Q: The target is Rho GTPase-activating protein 1 from Protacanthopterygii.

Target sequence: MEGDVDKQRKLILQGQLSGATMQKQHQRNYNRWLCRARAEDLSDIAALKALYQTGVDIYGRTVMVLVGRNVPVNLIDMEKALLYFIHVMDHITVKEYVMVYFHTLTEERNHLDSEFLKKLYEIVDAKFKNNLKAFYFVHPSFRSKVSTWFFTTFSVSGLKEKVHHIENLRQLFSCILPEQIDIPPFVLDYDARV

Starting minibinder: MSEEEKQRRFMEIMSEGMRFVERKMRELPSSMSADEALEEMKKDGEYRRIQRKMRDHLIKASGGEMKAEEIYELFEFPTWMRIVELKRQ

Predicted complex (target, then binder):
């Protein structure tokens, strides 16, 4: 009886210490990437208008927009794109936020491959997933839905419940008032036809 | 097949894959990196059978739009994620 309680306490403590050590190493690595992101001239990436802050949702949570079509993967330095993502998102992710990802009219040249997504997953601080409250995947194709099925298969920090496939902007406006979100004109044009 | 039926079948195959990853990870050296473990799993006949089952399902479900190679790449991601999660425990 007493031995079982002590064993349980030891296992819990050992797990906590191991997790804390790995978390500190992960945080130091994230901070190194953040320092690089702050030092780098990222104006060429910023000019793409691929990632930007806009208003707030109906709960007052920060709304971030990612425009898939504005990421020309084959024409830019994707390590710089990663640095830009970290730079922009670092102070956003300290509190509750939502992402609106416009998949509208994306093509093969906009495809974020698994190597990039693995790197992003390994580098970002826990706050990125912990403070994400919703991810609105707008204008998905069946192919892109399959991609999200693969990404959300293993509910990493409840990600499966946070991803919402949005077929038209009317569905989005129930959560984010139209005046609170800066939507690219080509997205509006596409949505009028769906 | 409805999209709900396509997703349900997807989840069935993925569950089979994840049970394989969990079993295989118990056999592999704990010092092996996640990338090394993934490469070992990709050589395994059971991984390949499950991967082909997913390939066949998604090619059919997409009406031929999806190609085998992209499905193989997509299948690797949750495999890799599960390996990483298991190593962090």
């Amino acid at each position: 009886m007493e031995g079982d309680v002590d064993k349980q306490r030891k296992l819990i403590l050992q797990g906590q210490l191991s997790g804390a050590t790995m978390q500190k190493q992960h945080q130091r690595n994230y901070n190194r990437w953040l320092c690089r992101a702050r030092a780098e001239d990222l104006s060429d990436i910023a000019a793409l208008k691929a990632l930007y802050q806009t208003g707030v949702d109906i709960y007052g949570r920060t709304v971030m927009v990612l425009v898939g079509r504005n990421v020309p993967v084959n024409l830019i330095d994707m390590e710089k794109a990663l640095l830009y993502f970290i730079h922009v998102m670092d102070h956003i992710t300290v509190k509750e936020y939502v992402m609106v990802y416009f998949h509208t009219l994306t093509e093969e040249r906009n495809h974020l491959d698994s190597e990039f997504l693995k790197k992003l997953y390994e580098i970002v601080d826990a706050k990125f997933k912990n403070n994400l409250k919703a991810f609105y995947f707008v204008h998905p194709s069946f192919r892109s839905k399959v991609s999200t099925w693969f990404f959300t298969t293993f509910s990493v920090s409840g990600l499966k419940e946070k991803v919402h496939h949005i077929e038209n902007l009317r569905q989005l406006f129930s959560c984010i008032l139209p005046e609170q979100i800066d939507i690219p004109p080509f997205v509006l044009d596409y949505d009028a036809r769906v | 097949m409805s999209e709900e039926e396509k997703q349900r079948r997807f989840m069935e195959i993925m569950s089979e894959g994840m049970r394989f990853v969990e079993r295989k990870m118990r056999e592999l050296p704990s010092s092996m990196s996640a990338d090394e473990a993934l490469e070992e799993m990709k050589k395994d006949g059971e991984y390949r059978r499950i991967q082909r089952k997913m390939r066949d399902h998604l090619i059919k479900a997409s009406g031929g739009e999806m190609k085998a190679e992209e499905i193989y790449e997509l299948f690797e991601f949750p495999t890799w994620m599960r390996i990483v999660e298991l190593k962090r425990q």

A: All structures and outcomes discussed here are computed predictions, not measurements.

Q: The first trial is L74->I. In the binder's fourth helix, L74 rests against target S147 and F150. What happens?

A: The swap is predicted to weaken binding, so leucine stays. Isoleucine keeps F150 but loses S147, perhaps because branching near the backbone gives it a less suitable shape.

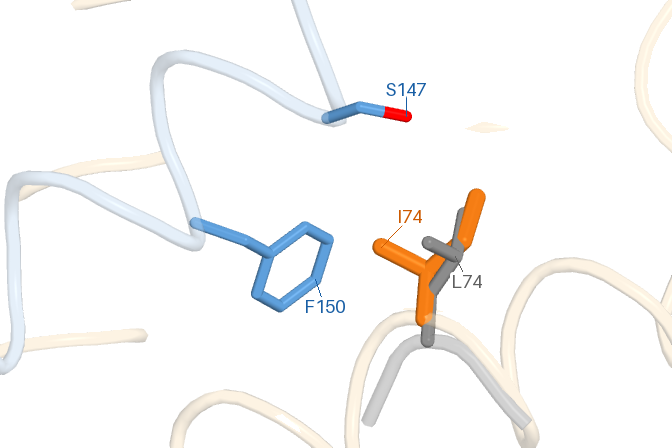
L74->I beside target S147 and F150, with the old side chain gray, the new one orange and target residues blue. Each close-up shows one of several predicted models, with close polar atoms joined by dashes; the discussion ignores those that don't recur across predictions.

Q: What about P78->A? This proline, in the same helix, touches target F150 and F154.

A: Predicted affinity rises, making this the current lead. Alanine retains F150, while binder V84 meets target Y121 and binder E65 forms a salt bridge with target R143. Proline disrupts helical hydrogen bonding, so removing it may let the helix settle better.

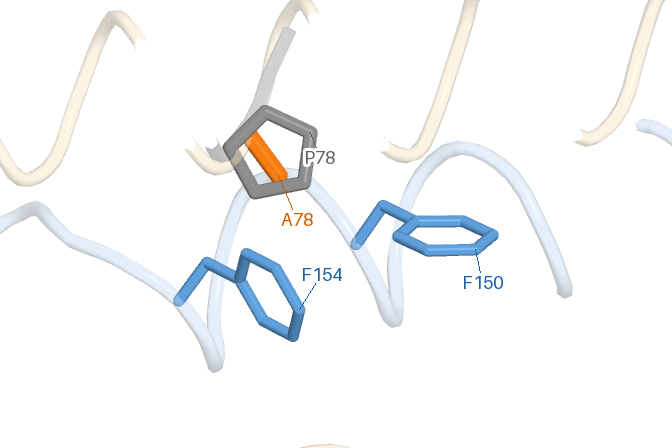
P78->A with target F150 and F154.

Q: With A78 in place, L74 still touches target S147 and F150. How does L74->F fare?

A: Predicted binding is about the same, and L74 remains. Phenylalanine reaches the same partners, so its ring seems to fit without adding anything.

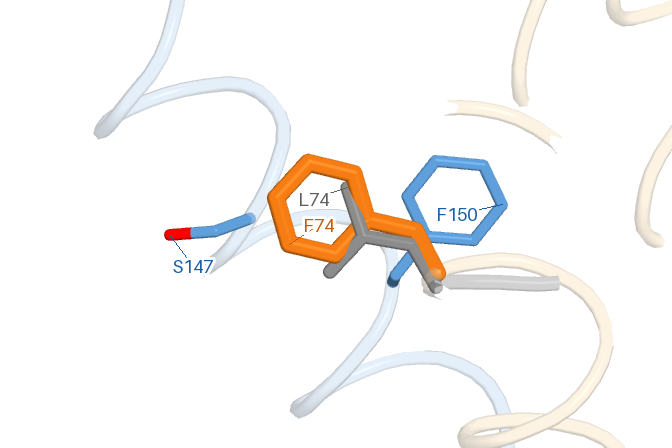
L74->F with target S147 and F150.

Q: Next come M18->K and F77->L. M18, in helix 1, grazes target T153, while F77, in helix 4, contacts target S114, L117, K118 and F151.

A: The pair is predicted to boost binding, and both enter the current lead. K18 lies against target F154, probably using its hydrocarbon stem, and L77 holds the same neighbors with less bulk. Either swap could be responsible.

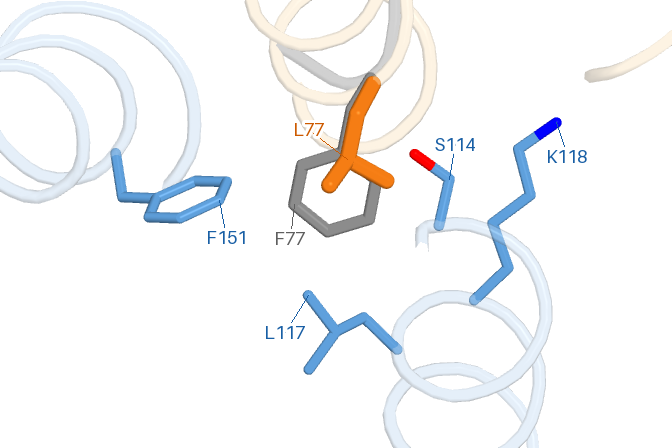
F77->L with target S114, L117, K118 and F151.

Q: And A61->S with S62->M? Both original residues sit in helix 3 against target F142.

A: Together they are expected to hurt and are dropped. M62 reaches target F142 and R143, but S61 hardly meets F142. Losing alanine's nonpolar contact may cost more than methionine supplies.

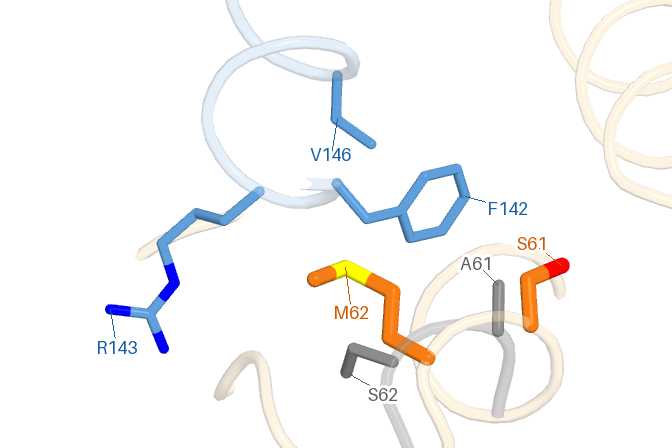
A61->S and S62->M with target F142, R143 and V146.

Q: In helix 1, Q7 touches target W149 and M11 touches target T153. What do Q7->M and M11->E do?

A: They leave predicted affinity level, so neither is kept. Both contacts persist, and E11 adds a salt bridge to target K160. The cost of stripping water from those charges may offset their attraction.

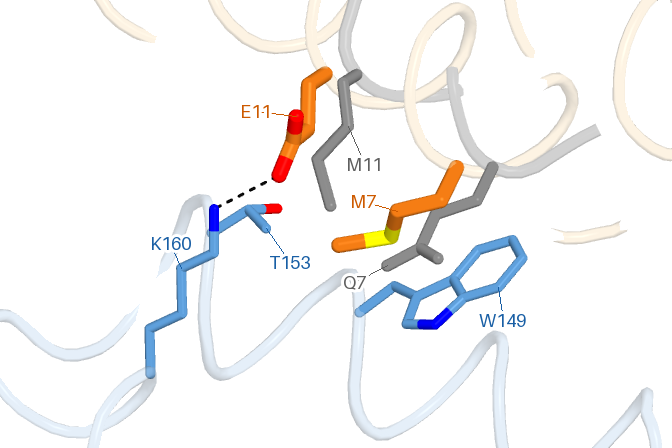
Q7->M and M11->E with target W149, T153 and K160.

Q: How about E85->R with R88->F in helix 4? E85 hydrogen-bonds to target Y121 and S157 and pairs with target K129. R88 hydrogen-bonds to the backbone of Y121.

A: The predicted effect is negative, and the current lead stands. R85 lies against S157 and F88 against target M22, but the polar links are gone. That loss, along with a positive charge near K129, plausibly explains the decline.

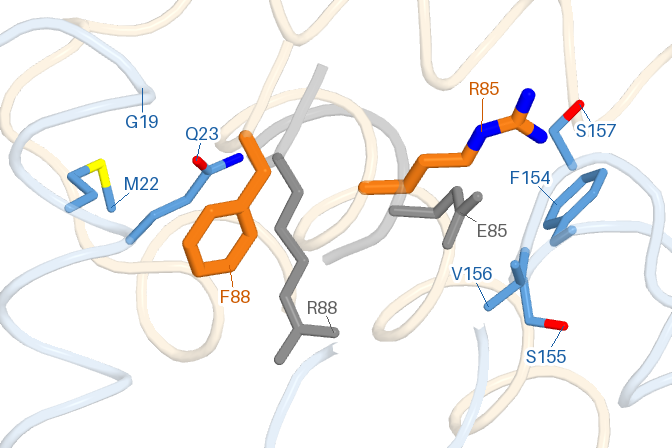
E85->R and R88->F with target residues including M22 and S157.

Q: Now take F10->I and E65->D. F10, in helix 1, meets target W149 and F150, and loop residue E65 makes a backbone hydrogen bond to target R143.

A: Predicted binding holds steady, and the pair is set aside. I10 keeps W149 but loses F150, while D65 retains the hydrogen bond and adds a salt bridge to R143. The ring at position 10 appears replaceable in this combination.

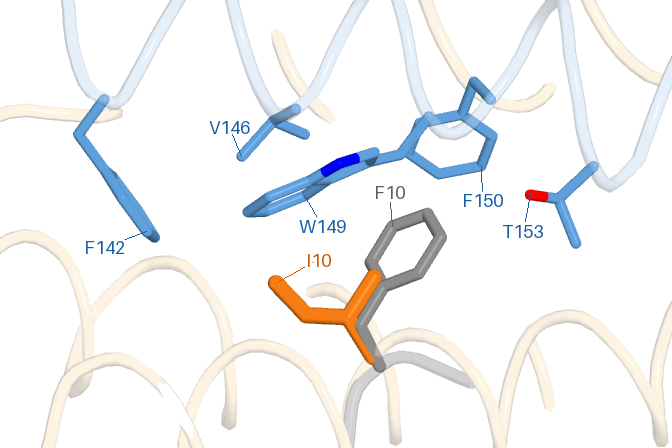
F10->I with target residues including W149 and F150.

Q: What of Q7->W with M14->L, both in helix 1? Q7 contacts target W149, and M14 contacts target F150 and F154.

A: Little change in binding is predicted, so neither carries forward. W7 spreads across target F142, K145, V146 and W149, and L14 adds target T153. However, binder E3 loses its salt bridge to K145, possibly canceling those gains.

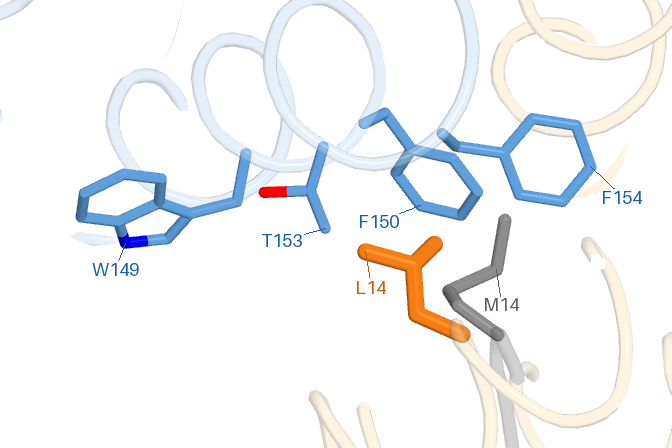
M14->L with target W149, F150, T153 and F154.

Q: Does E65->D matter alone, given E65's backbone hydrogen bond to target R143?

A: The predicted effect is neutral, and E65 stays. Aspartate again keeps that bond and adds a salt bridge, suggesting that this extra charge pairing is worth little.

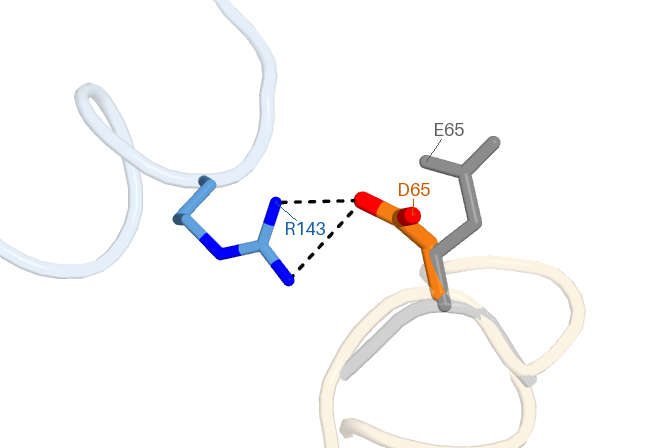
E65->D with target R143.

Q: And E65->Y, at that same contact with target R143?

A: Predicted affinity hardly moves, leaving the current lead in place. Tyrosine trades the hydrogen bond for packing against R143, so this loop position seems tolerant.

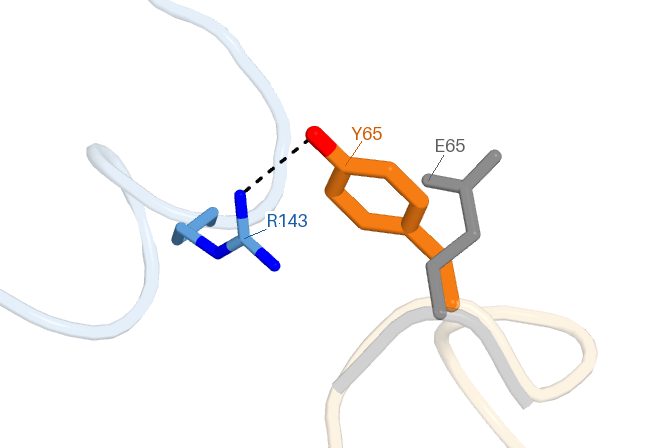
E65->Y with target R143.

Q: Consider A78->W with W80->Y in helix 4. In the current lead, A78 touches target F150 and F154 and makes a backbone hydrogen bond to target S155. W80 covers target K118, Y121 and E122.

A: Predicted affinity falls sharply, and both are discarded. W78 keeps F150 and bonds to the backbone of target T153, but loses F154 and S155. Y80 hydrogen-bonds to E122 but leaves Y121. Binder E85 also loses its salt bridge and R88 its hydrogen bond, suggesting that the helix shifts.

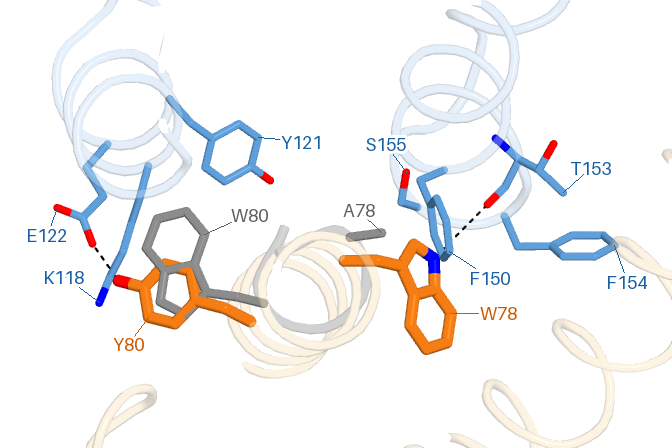
A78->W and W80->Y with target residues including Y121, E122, F150 and T153.

Q: What about E3->W and M66->Q? E3, in helix 1, touches target W149 and forms a salt bridge with target K145. Loop residue M66 rests on target R143 and V146.

A: This trial is predicted to diminish binding and is not retained. W3 keeps its neighbors without the charge pairing, Q66 loses R143, and binder E65 loses its hydrogen bond. Both the missing charge and a loosened loop could contribute.

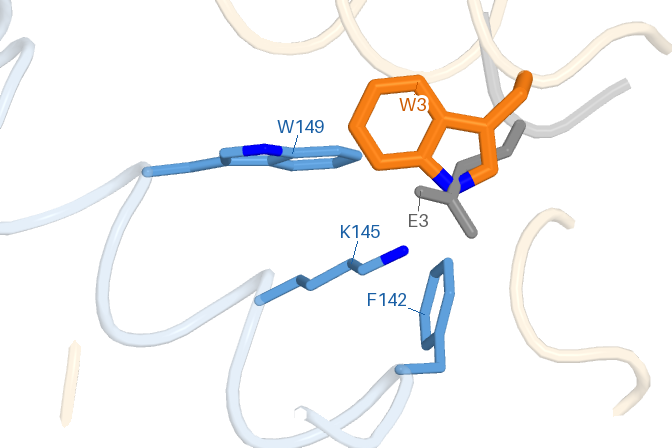
E3->W with target F142, K145 and W149.

Q: Next are L58->Q and R88->A. L58, in helix 3, sits against target V146 and F150, while R88 bonds to the backbone of target Y121.

A: These swaps are expected to hurt, so the current lead is unchanged. Q58 loses F150, and A88 has no lasting target contact. Polar glutamine probably suits this greasy patch poorly, though the lost hydrogen bond may matter too.

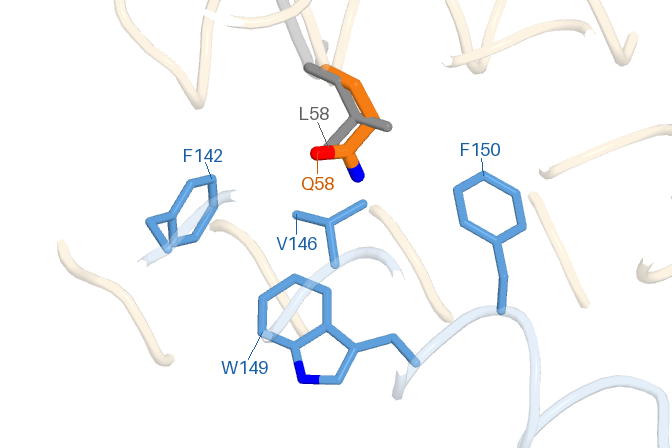
L58->Q with target F142, V146, W149 and F150.

Q: What if L58->F accompanies F75->A? L58 meets target V146 and F150, and F75, in helix 4, meets target F150 and F154.

A: Binding is predicted to weaken, and neither is adopted. F58 adds target W149, but A75 loses F154 and binder E3 loses its target contacts. The new ring may fail to fill the space left at position 75.

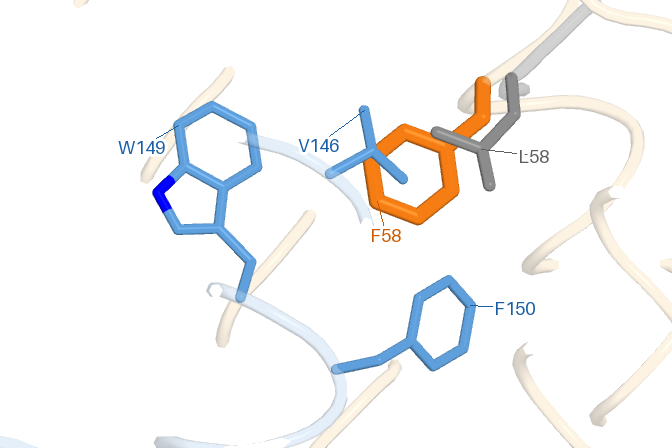
L58->F with target V146, W149 and F150.

Q: How does E85->D fare? E85 links to target Y121, S157 and K129.

A: Predicted binding is essentially unchanged, so E85 remains. The shorter aspartate holds only Y121, suggesting that the other links are dispensable.

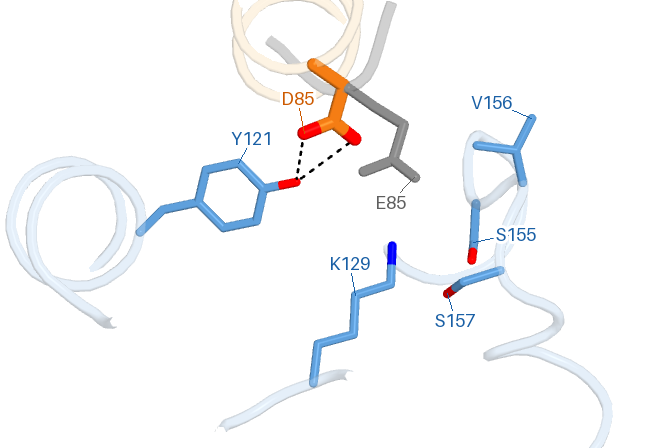
E85->D with target residues including Y121, K129 and S157.

Q: And L58->M, where leucine touches target V146 and F150?

A: It is expected neither to help nor to hurt, and leucine stays. Methionine keeps V146 and exchanges F150 for target F142, apparently an even trade of nonpolar contacts.

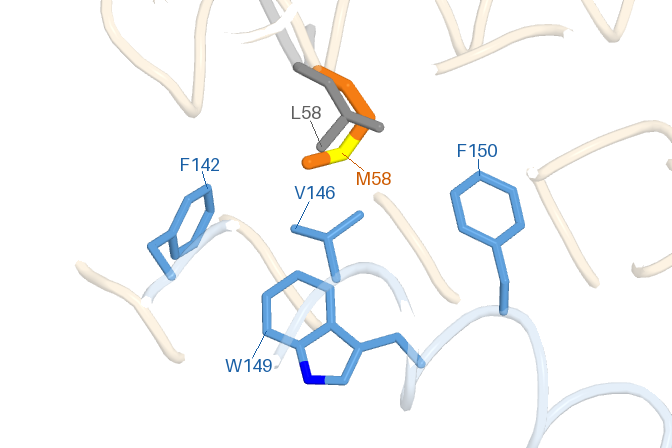
L58->M with target F142, V146, W149 and F150.

Q: What happens with Q7->M and A78->Y? Q7 touches target W149, while A78 contacts target F150, F154 and S155.

A: Predicted affinity stays about level, so the pair is left out. M7 keeps W149, and Y78 keeps F150 and the S155 bond while trading F154 for target F151. Position 78 can evidently hold a ring, so bulk alone may not explain the result of A78->W with W80->Y.

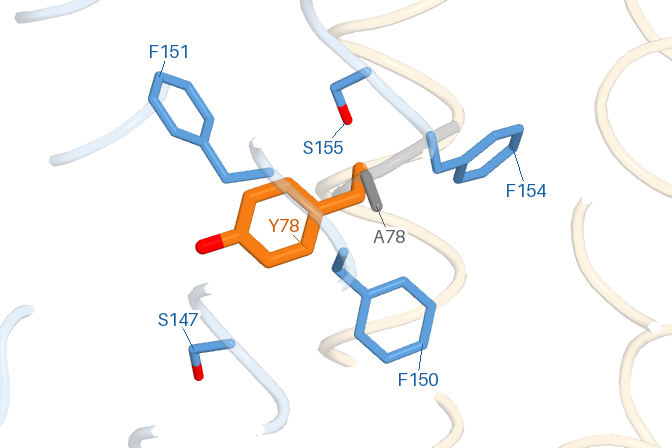
A78->Y with target S147, F150, F151, F154 and S155.

Q: Which design comes out best overall?

A: The one carrying P78->A, M18->K and F77->L, which is predicted to bind far better than the start, with a confidently modeled interface.

Final sequence: MSEEEKQRRFMEIMSEGKRFVERKMRELPSSMSADEALEEMKKDGEYRRIQRKMRDHLIKASGGEMKAEEIYELFELATWMRIVELKRQ

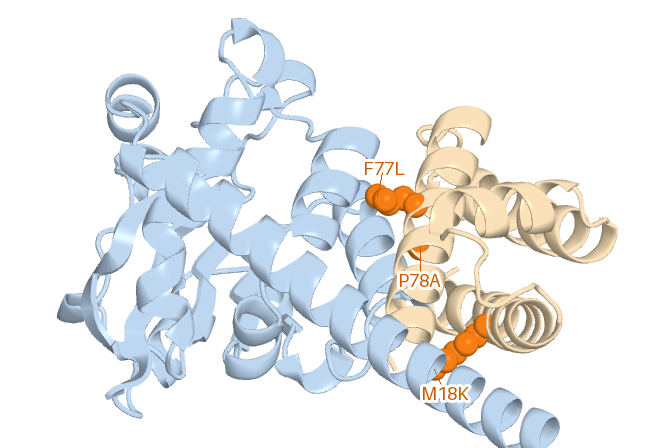
The final complex, with the target pale blue, the binder pale orange and changed side chains as orange spheres.

Q: So what does this target want from a binder?

A: The predictions favor nonpolar cover for target F142, V146, W149, F150 and F154, supplied by binder F10, M14, L58, A61, M66, L74 and F75. Leucine or methionine serves at 58, and leucine or phenylalanine at 74. The clearest preference is alanine over proline at 78, while K18 and L77 are favored as a pair.

Around target Y121, they favor keeping binder W80, an acidic residue at 85 and R88, although the evidence for 80 and 88 comes from paired swaps. Binder positions 7 and 65 tolerate variety, and extra salt bridges bring no clear predicted gain.

They argue against isoleucine at 74, and against combinations that put polar residues at 58, 61 or 66, shrink the rings at 75 or 80, or remove the hydrogen bonds to target Y121.